The target is a single-stranded DNA-binding protein from Veillonella, or possibly one domain of it. The binder is a nanobody, and its site is formed mostly by β-strands and their connecting loops.

Target sequence: MISQNEVHLAGWLVNDAVVGYTKDNREVAIFTMVTYRDNDREKKEYHRVVSLRNASEIGILKSGEGVHVWGTLHTRTYTTKNGIEKTVTEIVAHNVTMEM

Starting nanobody: QVQLQESGGGLVQPGGSLRLSCAASGNLSIDATFGWYRQSPGKQRELVATIGSNGNTNHVYSVKGRFTISRENAKNAWYLQMNSLKPEDTGVYYCHAFDINIGQSWGQGTQVTVSS

Here is the predicted structure of the unmutated complex.
């Protein structure tokens, strides 16, 4: 068996995209988007999206804009400054496009 | 909450040098990447240099060999040494801190003017 990990989401940004540089000096864009389970506005699902491709182009996206995201799910841990270990699940995008 | 304050800007002749400093108040992430950006009149803010938590630096092409970013973690500070300044380097310089998990912070800016 060969494992599969593929994500395709269509939804809206809930905050403006942010562009920065990782600790390894790679340009990155991040944003959170919402989708609605069963297209029910009361069933919001929030997704953290991270892109190392086209980060400056993605960085112009604003809260409320519609997007399509293709990528993979990644789960990683990080340690806060106070020594607390946290786990985050995020989508590492290989493609992000605007949708009107 | 992190607040950033730039210092060290001013007026200098072409070929001169300036050293910019950024001091952070509050707790920075151990993994934060520090940077300097600049904004020339009528233009968008652009990257100048970054330094990662592992010490790796990146400088944009227009400043390579002239500008050097450095950091002093014990003081929560980072610096931009600017040598061989040109009129094209004129602008407002902003320090920046970024952590992928926490977000970003910007300073208020310091003016650098290179003019004869």
């Amino acid at each position: 068996m060969i494992s599969q990990n593929e994500v395709h989401l269509a939804g809206w940004l809930v905050n403006d995209a942010v562009v920065g540089y990782t600790k390894d000096n790679r340009e990155v864009a991040i944003f959170t988007m919402v989708t609605y389970r069963d297209n029910d506005r009361e069933k919001k699902e929030y997704h953290r999206v991270v892109s190392l491709r086209n980060a400056s182009e993605i960085g112009i996206l604003k809260s409320g804009e519609g997007v399509h995201v293709w990528g993979t799910l990644h789960t990683r841990t990080y340690t806060t400054k106070n020594g607390i270990e946290k786990t985050v699940t995020e989508i590492v995008a290989h493609n992000v496009t605007m949708e009107m | 909450q992190v607040q950033l304050q730039e210092s060290g800007g001013g007026l200098v002749q072409p070929g001169g040098s300036l050293r910019l400093s950024c001091a952070a108040s509050g707790n920075l992430s151990i993994d934060a990447t520090f940077g300097w950006y600049r904004q020339s009149p009528g233009k968008q803010r652009e990257l100048v240099a970054t330094i990662g938590s592992n010490g790796n630096t990146n400088h944009v092409y227009s400043v390579k060999g002239r500008f050097t970013i450095s950091r002093e973690n014990a003081k929560n500070a980072w610096y931009l040494q600017m040598n061989s300044l040109k009129p094209e380097d004129t602008g407002v310089y902003y320090c920046h801190a970024f952590d992928i998990n926490i977000g970003q912070s910007w300073g208020q800016g310091t003016q650098v003017t290179v003019s004869s």

Numbering runs sequentially along each chain, without an antibody scheme. The site centers on target residues Val18 to Ile30, with Arg48 and the stretch from Arg76 to Lys81 also taking part. All structures and binding effects here are inferred by computation, and none is measured. Each variant is built on and compared with the template, the best design so far.

Note re Gly52 to Thr, in CDR2: predicted affinity improves. The glycine only grazes target Lys23 and Asn25, while threonine packs against both, probably filling unused space. Binder Asp31 gains a salt bridge to target Lys23, and binder Asn56 and Asn58 pick up target Asn25. Binder Asn27 loses target Lys81, and binder Thr50 loses its hydrogen bond to target Asn25. This variant becomes the template.

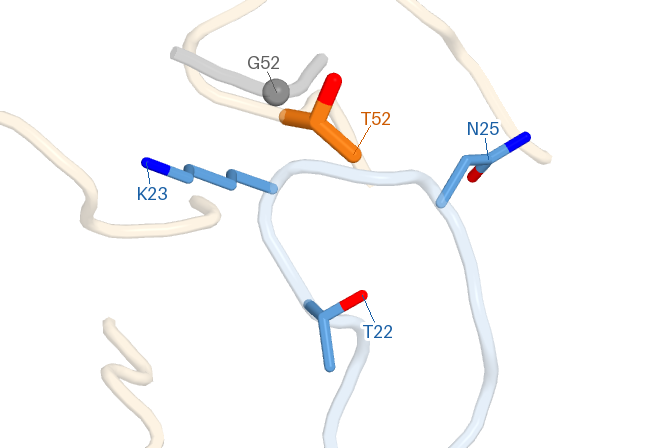
Gly52 to Thr beside target Thr22, Lys23 and Asn25, with the old side chain in gray, the new one in orange and target residues in blue. Here and below, any dashes link polar atoms that lie close in one sampled model; the description keeps to bonds found in a majority of the models.

With Thr33 to Asn in CDR1, the binder is predicted to bind far worse. Threonine packs on target Tyr21 and hydrogen-bonds to its backbone, whereas the variant cannot be placed reliably on the target. Asparagine is also polar, but its longer reach and different shape may not serve both roles. Thr33 stays.

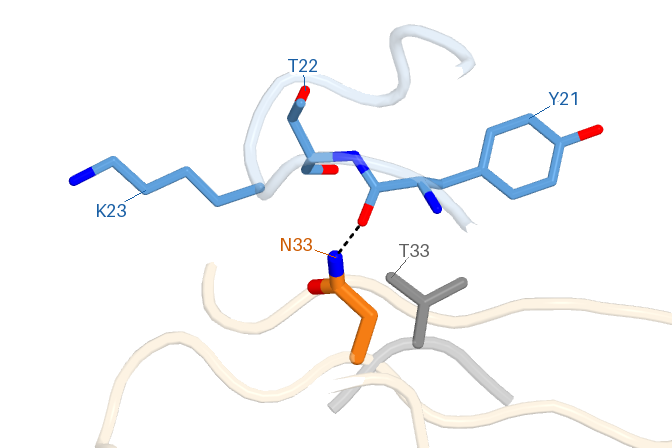
Thr33 to Asn, with target Tyr21, Thr22 and Lys23.

Gly26 to Leu and Asp31 to Val, made together in CDR1, seem to cut predicted affinity sharply. In the template, Gly26 just brushes target Lys81 and Asp31 forms a salt bridge with target Lys23. The variant has no dependable pose. Losing the charge or stiffening the loop could be responsible, and the pair does not separate the two. Both edits are dropped.

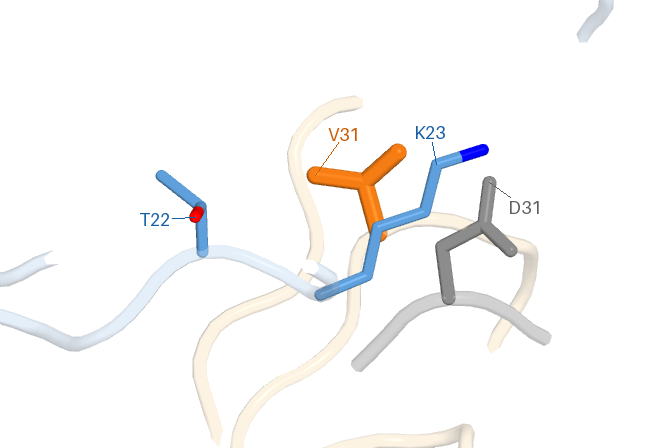
Asp31 to Val near target Thr22 and Lys23, with the variant overlaid on the earlier design's pose.

Note re Leu28 to Phe, in CDR1: predicted affinity weakens. Leucine makes only glancing contact with target Lys81, while the phenylalanine's backbone hydrogen-bonds to that residue's backbone. Binder Ser29, Ile30 and Asn76 gain contacts with target Tyr78, Thr79 and Lys81 respectively, and binder Asn56 loses target Asn25. These changes, mostly gains, do not explain the decline. Leu28 stays.

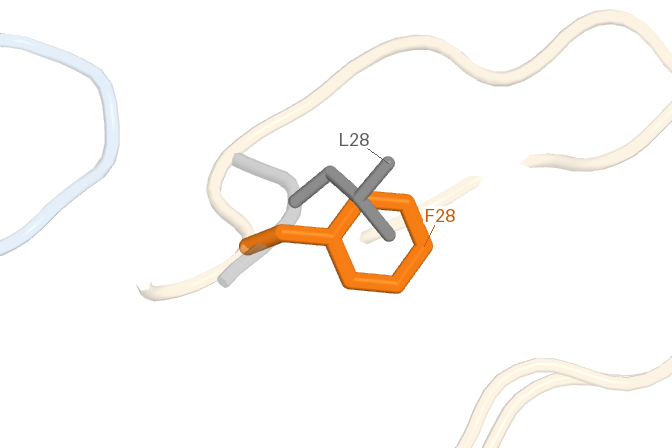
Leu28 to Phe, with the old binder overlaid on the new pose and no target residue near enough to draw.

With Ile100 to Gln in CDR3, modelled binding is much weaker. Both residues hydrogen-bond to target Arg48 through their backbone, so the contacts offer no explanation. A polar amide may be a poor match for the nonpolar surface nearby, which includes target Val28, Ile30 and Val50. The template keeps Ile100.

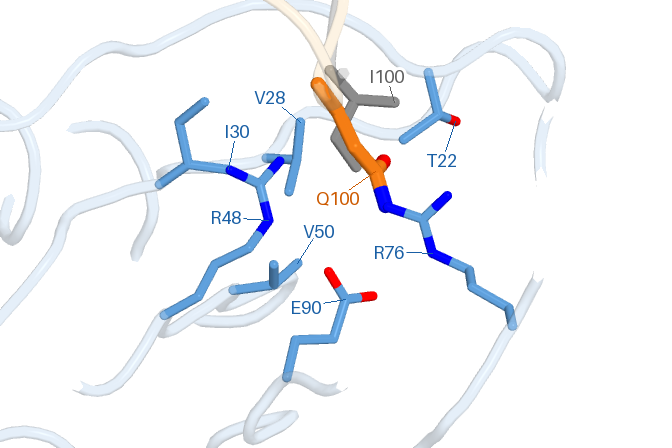
Ile100 to Gln among target Val28, Ile30, Arg48, Val50 and Arg76.

Thr33 to Val seems to diminish predicted affinity greatly. Valine has nearly the shape of threonine and packs on target Tyr21, Thr22 and Lys23, but it has no hydroxyl to bond with the Tyr21 backbone. Binder Thr52 and Asn56 lose target Asn25, although binder Asn58 now packs there, and binder Asn54 loses a hydrogen bond to the target Lys23 backbone. The hydroxyl may help position the neighboring CDR2. The edit is discarded.

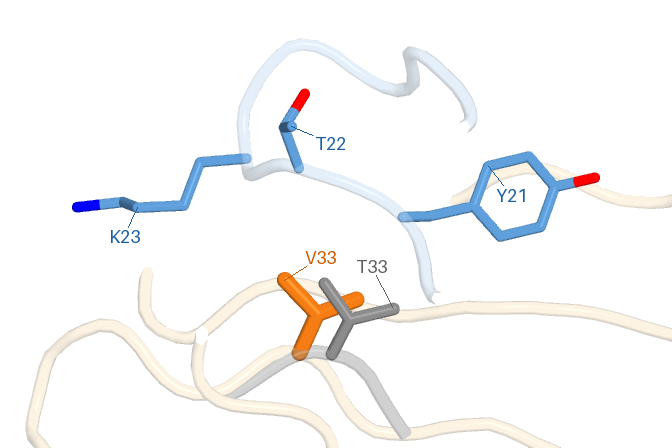
Thr33 to Val, with target Tyr21, Thr22 and Lys23.

Note re Gln104 to Glu, in CDR3: predicted affinity is about the same. Both side chains pack on target Val18. They are alike in size, and this contact appears indifferent to the added charge. The template retains Gln104.

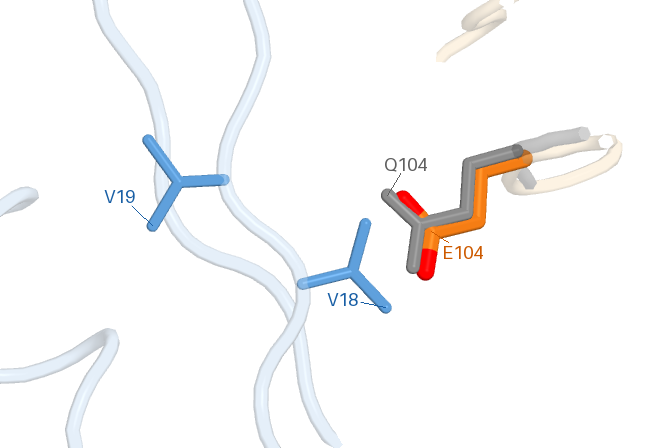
Gln104 to Glu beside target Val18 and Val19.

With Leu28 to Ile in CDR1 and Thr50 to Arg in CDR2, the binder is expected to bind better. Position 28 goes from grazing target Lys81 to having no stable contact. Arginine keeps the threonine's packing on target Tyr21 and adds a hydrogen bond to target Asn25, as suits a long side chain with a polar tip. This suggests a role for Arg50, but the pair alone cannot assign credit. Both edits enter the template.

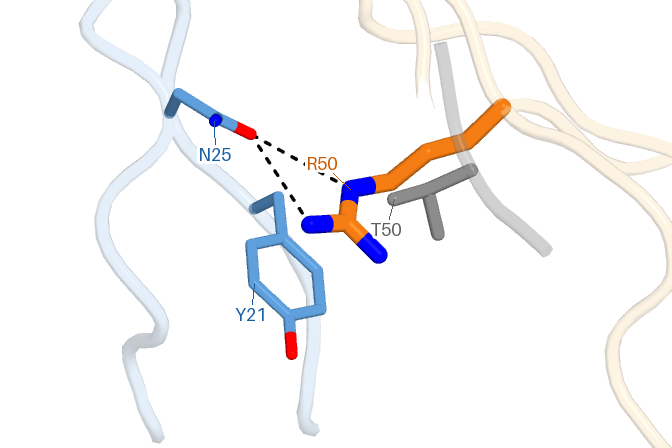
Thr50 to Arg, with target Tyr21 and Asn25.

Phe98 to Leu, in CDR3, seems to lower predicted affinity steeply. The ring lies across target Val18, Val19, Gly20, Tyr21, Val28 and Ile30, and with leucine no credible pose emerges. Glycine leaves a shallow space in this largely nonpolar patch, which a flat ring probably covers better than a smaller, branched side chain. Phe98 stays.

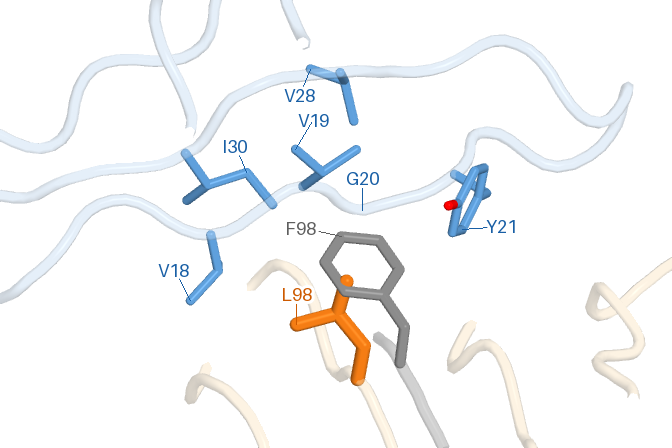
Phe98 to Leu over target Val18 to Tyr21, Val28 and Ile30.

Note re Ile28 to Leu, a reversion in CDR1: predicted affinity improves. Isoleucine has no lasting contact, whereas leucine forms a backbone-to-backbone hydrogen bond with target Lys81. Binder Ile30 pairs likewise with target Thr79, binder Ser29 packs on target Tyr78, and framework Asn76 packs on target Lys81. Leucine may let the loop lie along this strand more easily, although the Phe28 variant makes the same contacts with a poorer result, so they cannot be the whole reason. This becomes the template. It differs from the Gly52 to Thr variant only by Arg50, which isolates that edit as a predicted gain.

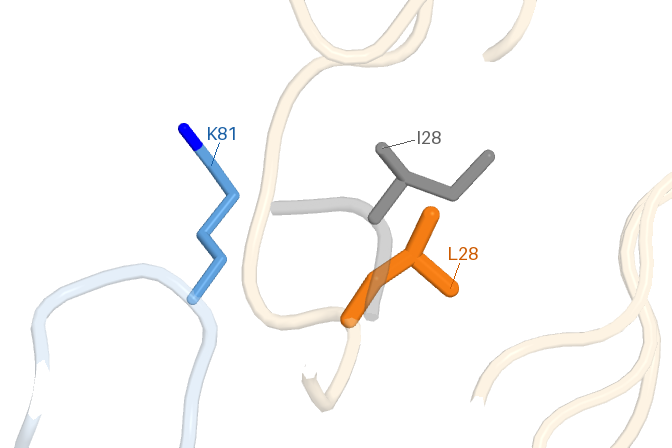
Ile28 to Leu beside target Lys81.

With Gly103 to Asp in CDR3, the binder is predicted to bind much worse. Glycine hardly reaches target Ile30, while aspartate packs against it, setting a charge on a nonpolar side chain. Binder Ile100 loses target Val28, and binder Ile30 loses its backbone bond to target Thr79. The loop probably needs the room or flexibility of glycine, which is kept.

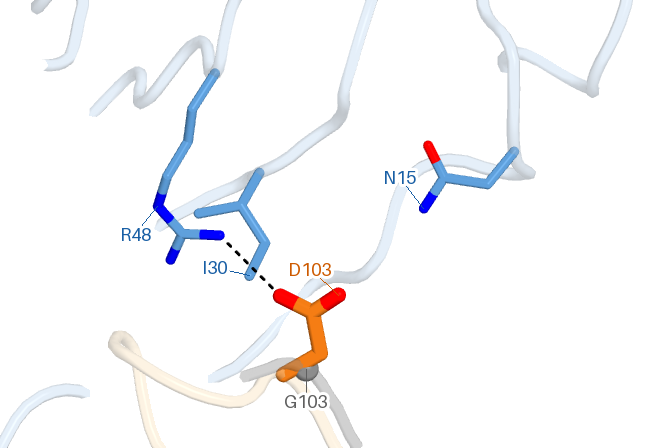
Gly103 to Asp near target Asn15, Ile30 and Arg48.

Asn58 to Leu, in CDR2, seems to diminish predicted affinity. Neither residue holds a consistent contact with the target in this template, so the contacts leave the decline unexplained. Asn58 stays.

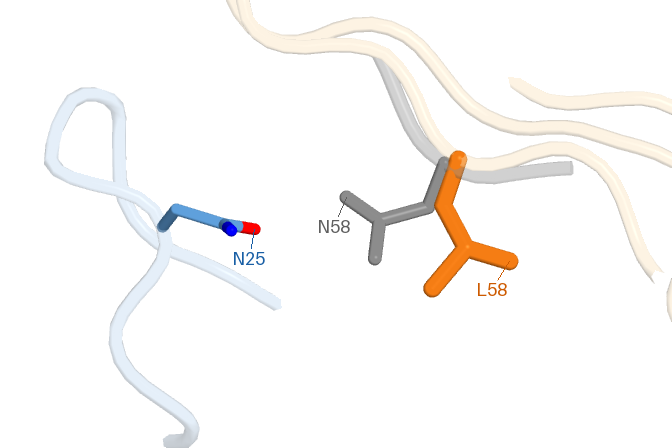
Asn58 to Leu, with target Asn25.

Note re Asp31 to Asn, in CDR1: predicted affinity falls sharply. Aspartate packs on target Lys23 and forms a salt bridge with it, while the asparagine variant finds no reliable pose. The two side chains are almost the same size, which points to the negative charge as the key feature. That also fits the earlier variant carrying Val31. Asp31 is retained.

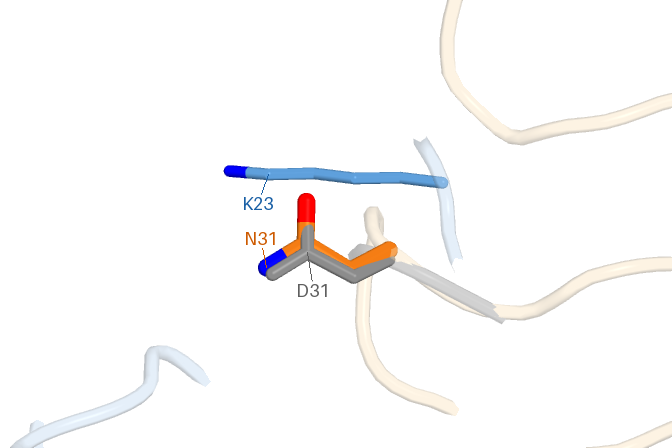
Asp31 to Asn beside target Lys23, with the variant overlaid on the earlier design's pose.

With Phe98 to Leu, now on the template carrying Leu28, modelled binding is far weaker. The ring's broad contact, from target Val18 to Tyr21 and across Val28 and Ile30, again gives way to an uncertain pose. The added CDR1 contacts apparently cannot compensate, and Phe98 remains.

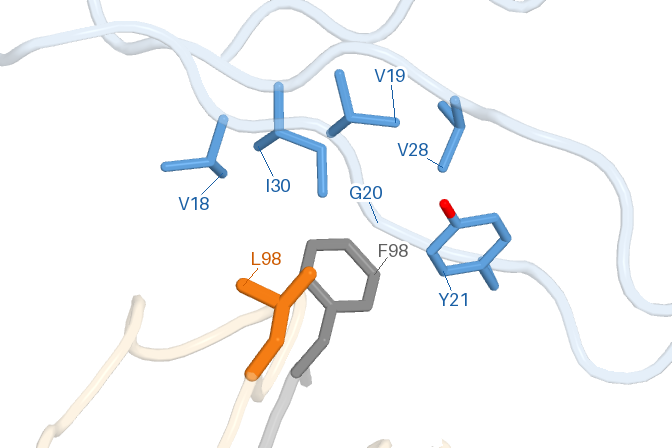
Phe98 to Leu against target Val18 to Tyr21, Val28 and Ile30.

Thr33 to Ile seems to reduce predicted affinity heavily. Isoleucine still packs on target Tyr21 but cannot make the hydrogen bond to its backbone. The salt bridge from binder Asp31 to target Lys23 disappears, as do hydrogen bonds from binder Thr52 to the Lys23 backbone and from binder Asn54 to target Asp24. Taken with asparagine and valine, this suggests that both the hydroxyl and the compact shape of threonine matter. Thr33 stays.

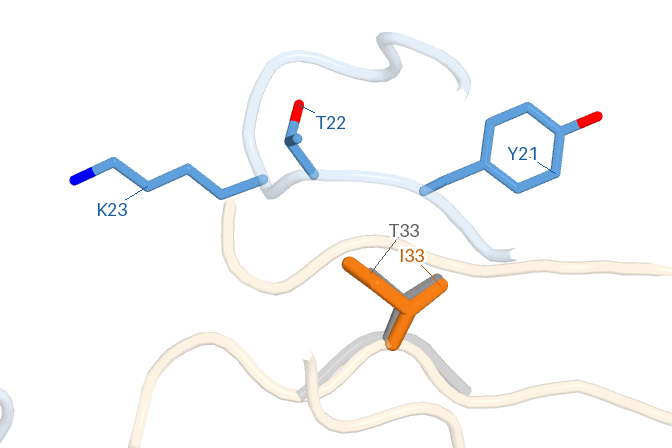
Thr33 to Ile, with target Tyr21, Thr22 and Lys23.

Note re Arg50 to Asn, in CDR2: predicted affinity weakens greatly. Arginine packs on target Tyr21 and hydrogen-bonds to target Asn25, while asparagine scarcely reaches either. Binder residues 28 to 30 also lose their contacts with target Tyr78, Thr79 and Lys81. Length probably matters here, as the shorter threonine also does less well than arginine. The template keeps Arg50.

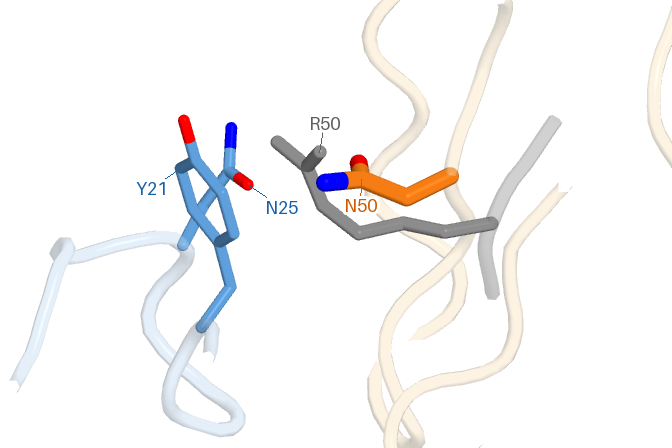
Arg50 to Asn, with target Tyr21 and Asn25.

The best design overall is the template produced by the Leu28 reversion, which differs from the start by Thr50 to Arg and Gly52 to Thr. It is predicted to bind far better than the starting nanobody, and its modelled interface is moderately confident.

Final sequence: QVQLQESGGGLVQPGGSLRLSCAASGNLSIDATFGWYRQSPGKQRELVARITSNGNTNHVYSVKGRFTISRENAKNAWYLQMNSLKPEDTGVYYCHAFDINIGQSWGQGTQVTVSS

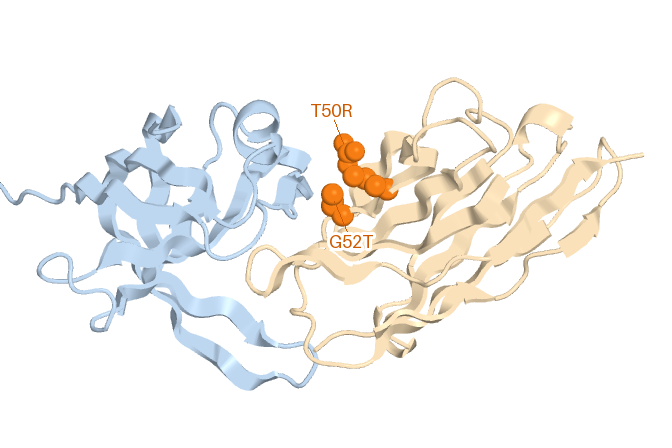
The whole final complex, with the target in pale blue, the binder in pale orange and side chains that differ from the start as orange spheres.

Against this target, the predictions favor a nonpolar CDR3 contact beside a precise polar network. Binder position 98 needs a broad ring such as phenylalanine over the patch around target Gly20, with nonpolar isoleucine at 100 and glycine at 103. Around target Tyr21 to Asn25, the preferred binder residues are a negatively charged Asp31, a compact, hydroxyl-bearing Thr33, a long Arg50 and a space-filling Thr52. Leucine does best of the residues tried at 28, where CDR1 runs along target Tyr78 to Lys81, and 104 accepts glutamine or glutamate.

The predictions argue against neutralizing Asp31, replacing Thr33, shortening Arg50, shrinking Phe98, making position 100 polar, or putting aspartate at 103 or leucine at 58.